# Fitting an antibody to a Nocardia DUF4351 protein

We begin with an antibody Fv resting against a mostly helical surface of its target, a DUF4351 domain-containing protein from Nocardia.

The starting design: VH: QVQLPESGPRLVKPSETLSLTCSVSGESISNPNDHWTWIRQHPGKGLEWIGNIYSTGLAHYSPSLKTRLTISIDTSKNQFYLRLNSATAADTAVYYCARTTLPPTSSGSLIPGERVWGQGTTVTVSS VL: DIVMTQSPLSLPVTPGEPASISCRSSQSVVDSNGYSFVDWYLQKPGQSPQLLIYLASNRASGVPDRFSGSGSGTYFTLKISRVEAEDVGVYYCMQHYYLPLTFGQGTKVEIK

The target: MTVSDTSEADLLPLVDQLGPPAKEAIVTTAERLRAEGEARGEARGKARGRAEALIELLTVKFDSLPTHIIETVHAGTPEQVRTWTARILTATTLDEIFA

Antibody residues carry H: or L: for the heavy or light chain, target residues have no prefix, and numbering is sequential along each chain. CDR-H2 covers helical residues I70, E71 and H74 and reaches R48 and E52. CDR-L3 follows the loop from S64 into the helix at T67, while CDR-L1 meets H68 and D95.

All structures and binding effects here are predictions, so experiments might tell a different story. We compare each variant with the baseline, the best design so far.

## 1. H:Y54L

Our first edit, H:Y54L in CDR-H2, brings a large predicted loss. Tyrosine lies against I70, E71 and H74, whereas leucine only grazes E71. The pose shifts, H:T56 loses its hydrogen bond to H74, and H:L58 and H:L102 leave E52 and E71, respectively. The broad ring probably helps seat the antibody on this helix.

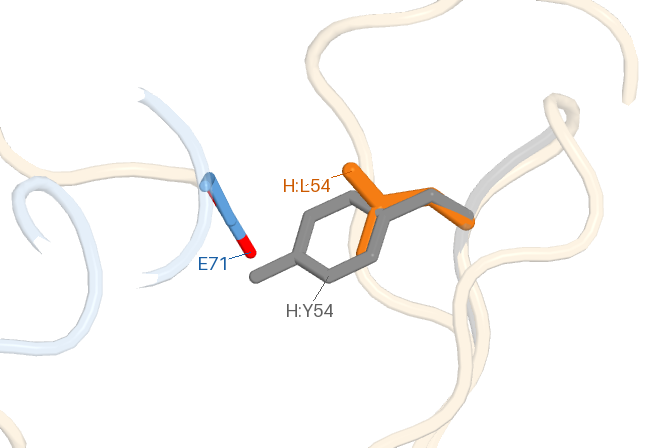
H:Y54L near E71, with the old binder laid onto the new pose, the old side chain gray, the new one orange and target residues blue. These views use one predicted model apiece and draw its polar contacts as dashes; the discussion ignores those that don't recur across predictions.

## 2. L:D31N

In CDR-L1, L:D31N is computed to be unfavorable. Both side chains rest against H68, so aspartate's charge may be what suits this spot. Elsewhere, new contacts form with R48 and A75, but H:Y54 leaves I70 and H:T56 loses its hydrogen bond to H74. We keep aspartate.

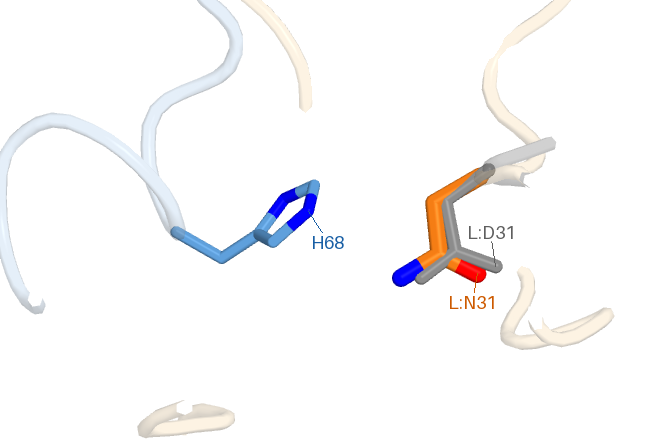
L:D31N beside target residue H68.

## 3. H:T56G and L:L99V

The pair H:T56G and L:L99V is far inferior by the score. In the baseline, the CDR-H2 threonine touches and hydrogen-bonds to H74, while the CDR-L3 leucine covers T67 and I70. Trimming both could loosen the two chains' hold at once. However, the variant cannot be placed reliably, and we cannot separate the edits.

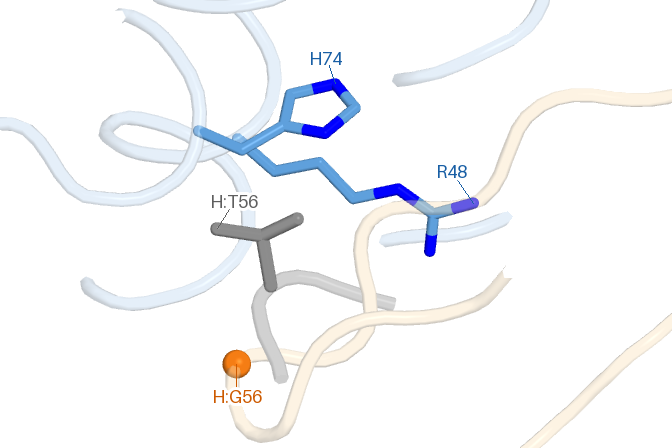
H:T56G with target residues R48 and H74.

## 4. L:H96N

With L:H96N in CDR-L3, the modelled interface holds about level. Either residue hydrogen-bonds to T67 through its own backbone, which may explain why a smaller polar side chain serves as well. Added heavy-chain contacts with R48, T72 and A75 bring no clear advantage, so histidine stays.

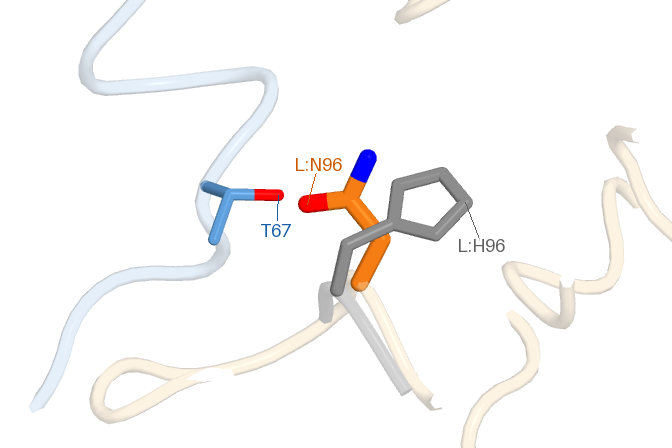
L:H96N next to target residue T67.

## 5. H:H60L

Back in CDR-H2, H:H60L is expected to reduce affinity. Histidine sits against I70 and hydrogen-bonds to H74. Leucine preserves the I70 contact, but its side chain cannot form the bond. Although H:L110 gains a backbone hydrogen bond to T72, this site seems to prefer the flat, polar ring.

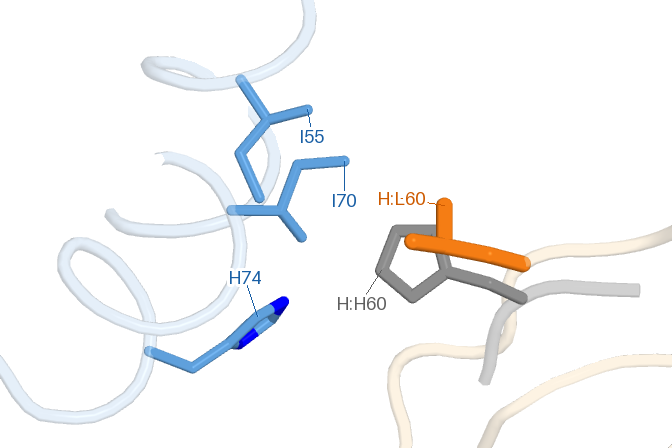
H:H60L among target residues I55, I70 and H74.

## 6. H:L102R

The CDR-H3 edit H:L102R leaves predicted affinity essentially unchanged. Arginine keeps leucine's contact with E71 and adds a salt bridge to it. Why no benefit? Perhaps the attraction only repays the cost of stripping water from the charges and restraining a flexible side chain. Our baseline is still the starting design.

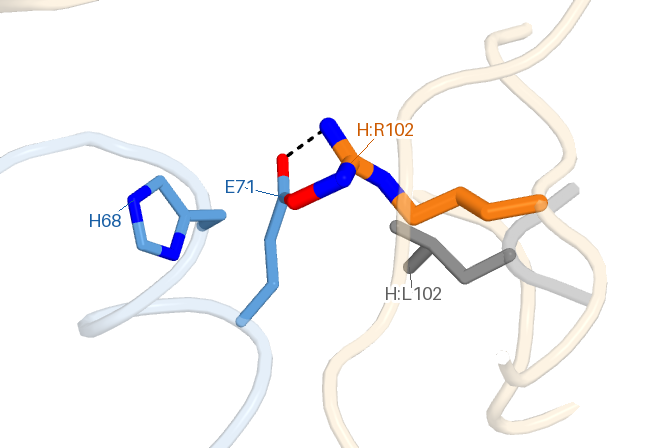
H:L102R with target residues H68 and E71.

## 7. H:P32R

In CDR-H1, H:P32R brings a predicted gain. Proline scarcely reaches A75, but arginine lies along A75 and T77 and hydrogen-bonds to the backbone of G76. The helix ends here, and such ends often expose carbonyl oxygens that suit a long, positively charged donor. L:Y97 also gains a backbone hydrogen bond to T67. This variant becomes the baseline.

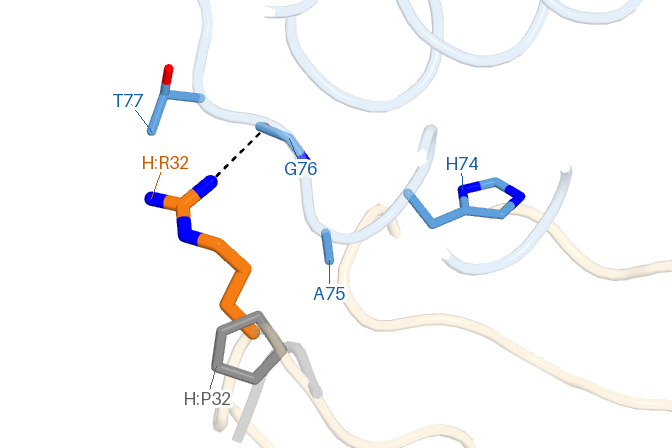
H:P32R alongside target residues H74, A75, G76 and T77.

## 8. H:H60L

On this new baseline, H:H60L makes the modelled interface deteriorate sharply. Here histidine contacts I55 and I70, and leucine retains only I70. H:Y54 also leaves I70, H:T56 leaves A47, and H:R32 trades packing against A75 for a hydrogen bond to its backbone. Histidine has no bond to H74 to lose this time, which suggests that its shape matters too.

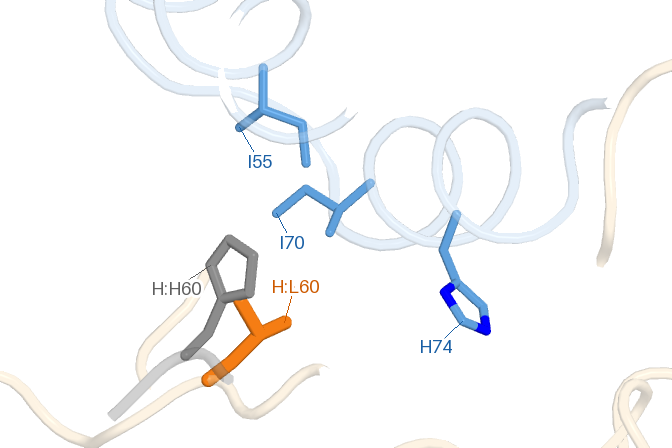
H:H60L and target residues I55, I70 and H74.

## 9. H:L58G

Removing a CDR-H2 side chain with H:L58G is computed to be favorable. Leucine presses against R48, E52 and H74, which glycine merely brushes. Meanwhile, in CDR-H3, H:S109 meets T72 and H:L110 gains a backbone hydrogen bond to it. A greasy side chain may fit poorly beside these polar residues, or glycine may let the loop relax. We carry it forward.

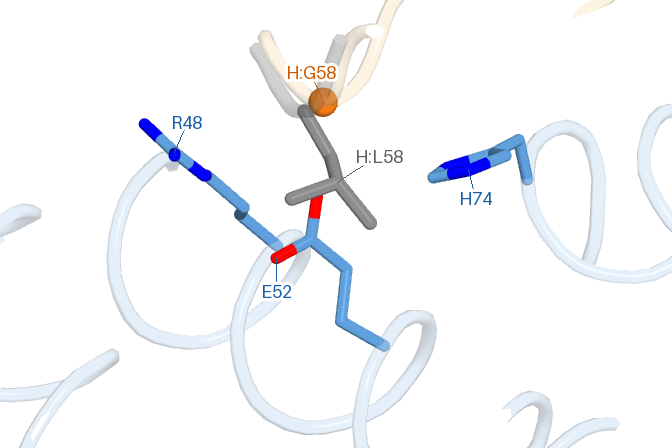
H:L58G facing target residues R48, E52 and H74.

## 10. H:L110S

H:L110S, in CDR-H3, is about equal to the baseline by the score. Serine gives up leucine's packing against T72, keeps the backbone hydrogen bond there and adds one to H68. Neighboring H:S109 picks up F98. The backbone may do most of the work at this position, and we retain leucine.

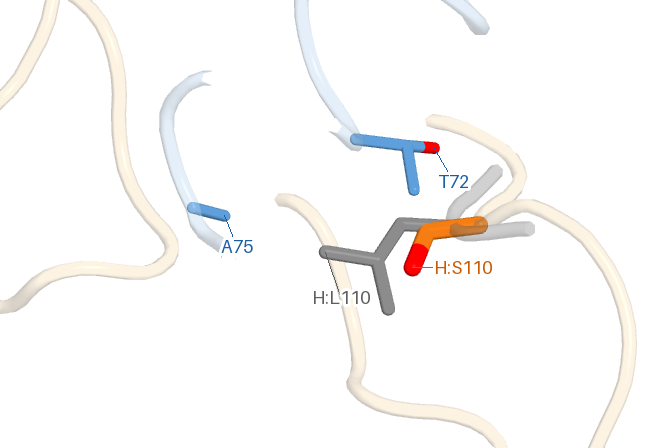
H:L110S near target residues T72 and A75.

## 11. H:G58L and H:H60V

Together, H:G58L and H:H60V are expected to reduce affinity greatly. The restored leucine meets R48 and H74, valine hardly reaches I70 where histidine rested, and H:T56 loses A47. Undoing the glycine edit probably accounts for some of the decline. A short, branched valine may add to it, though no variant tests valine alone.

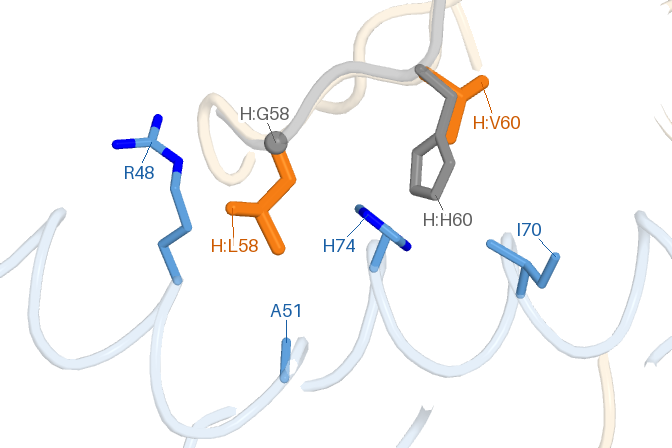
H:G58L and H:H60V with target residues R48, A51, I70 and H74, the old binder laid onto the new pose.

## 12. H:L110Q and L:Y98Q

A large predicted loss follows from H:L110Q with L:Y98Q. In the baseline, the CDR-H3 leucine meets T72, and the CDR-L3 tyrosine spreads over S64, L65 and P66. Polar glutamine may be a poor cover for that partly nonpolar loop. With no trustworthy pose and both edits made together, this remains a guess.

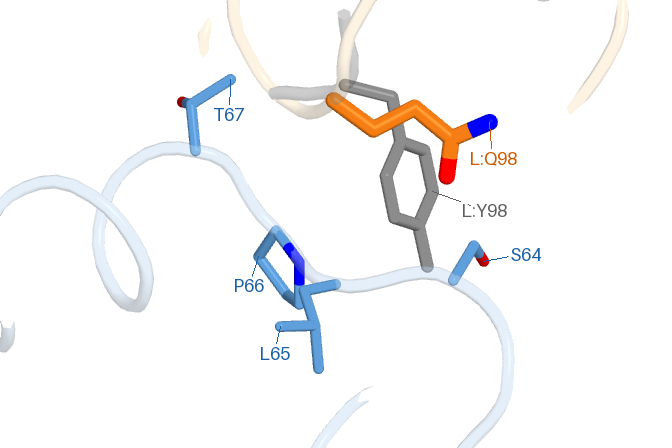
L:Y98Q along target residues S64, L65, P66 and T67.

## 13. L:H96Y

Returning to CDR-L3, we find L:H96Y computed to be strongly unfavorable. Histidine's backbone bonds to T67, but the variant's placement is too uncertain to tell us what tyrosine does. Since asparagine is tolerated here, the larger ring may crowd the site or distort the loop. The baseline stands.

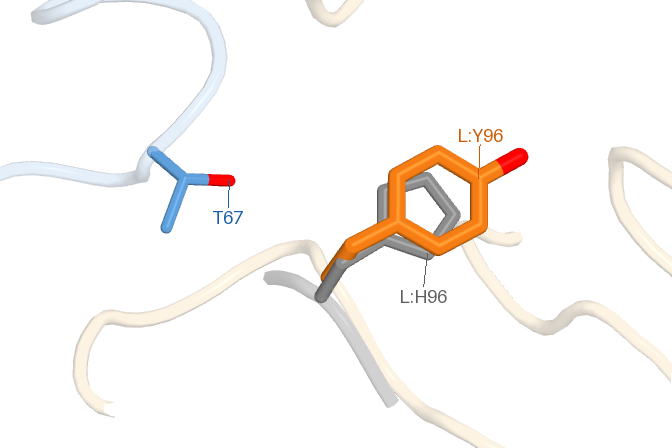
L:H96Y near target residue T67, with the variant laid onto the earlier design's pose.

## 14. H:S109N

In CDR-H3, H:S109N makes no clear predicted difference. Serine rests on T72, while asparagine gives that up and only skims F98. The side-chain contact with T72 therefore seems dispensable, but the edit is not carried forward.

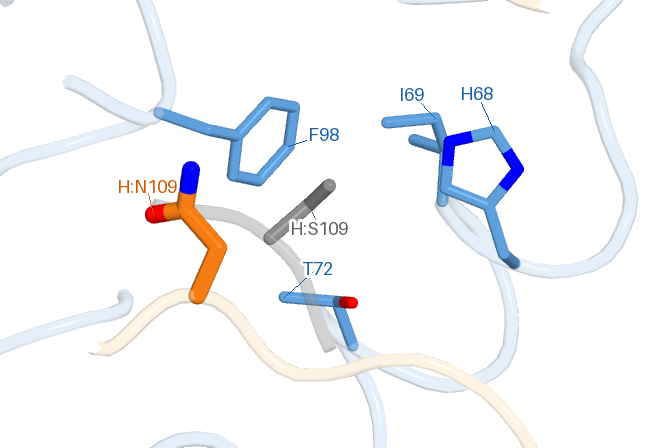
H:S109N amid target residues H68, I69, T72 and F98.

## 15. H:H35F and L:Y98M

With H:H35F and L:Y98M, the modelled interface improves. In CDR-H1, phenylalanine stays against E71 without the hydrogen bond that histidine makes in the baseline. In CDR-L3, methionine lets go of S64 but keeps L65 and P66, plausible partners for a flexible nonpolar chain. Elsewhere, H:S109 gains F98, H:L110 adds a backbone hydrogen bond to H68, and L:D31 stops packing against H68. We keep both edits without being able to credit either alone.

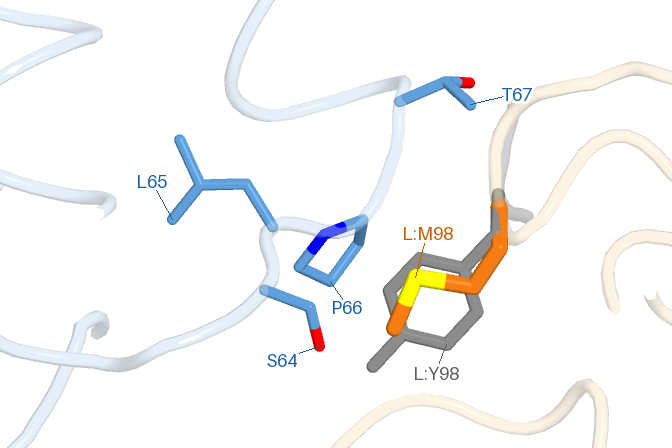
L:Y98M beside target residues S64, L65, P66 and T67.

## The resulting design and what the target wants

The best design combines H:P32R, H:L58G, H:H35F and L:Y98M. It is far superior to the start by the score, and its interface is predicted with confidence.

The final design: VH: QVQLPESGPRLVKPSETLSLTCSVSGESISNRNDFWTWIRQHPGKGLEWIGNIYSTGGAHYSPSLKTRLTISIDTSKNQFYLRLNSATAADTAVYYCARTTLPPTSSGSLIPGERVWGQGTTVTVSS VL: DIVMTQSPLSLPVTPGEPASISCRSSQSVVDSNGYSFVDWYLQKPGQSPQLLIYLASNRASGVPDRFSGSGSGTYFTLKISRVEAEDVGVYYCMQHYMLPLTFGQGTKVEIK

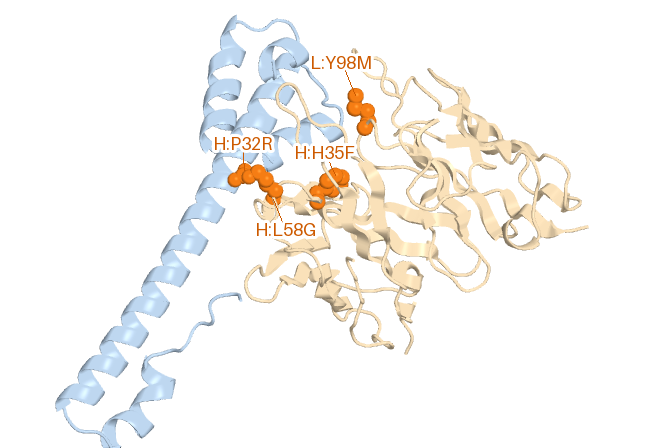
The whole final complex, with the target pale blue, the binder pale orange and side chains that differ from the start as orange spheres.

So what should we take away? Along the helix bearing I70, E71 and H74, the predictions favor rings at H:Y54 and H:H60, with H:T56 hydrogen-bonding nearby. They also favor a long donor, H:R32, at the helix's end, and glycine over leucine at H:58, facing R48 and E52.

On the light chain, the modelled interface holds T67 through the backbones of L:H96 and L:Y97, and prefers aspartate to asparagine at L:31, beside H68. Nonpolar L:M98 against L65 and P66 and aromatic H:F35 against E71 are supported only as a pair.

The predictions argue against leucine at H:54 or H:60 and bulky tyrosine at L:96. They also discourage trimming H:T56 and L:L99 together, or placing glutamine at both H:110 and L:98. Even a new salt bridge to E71 brings no computed gain, so the fit of each side chain appears to matter more than simply adding contacts.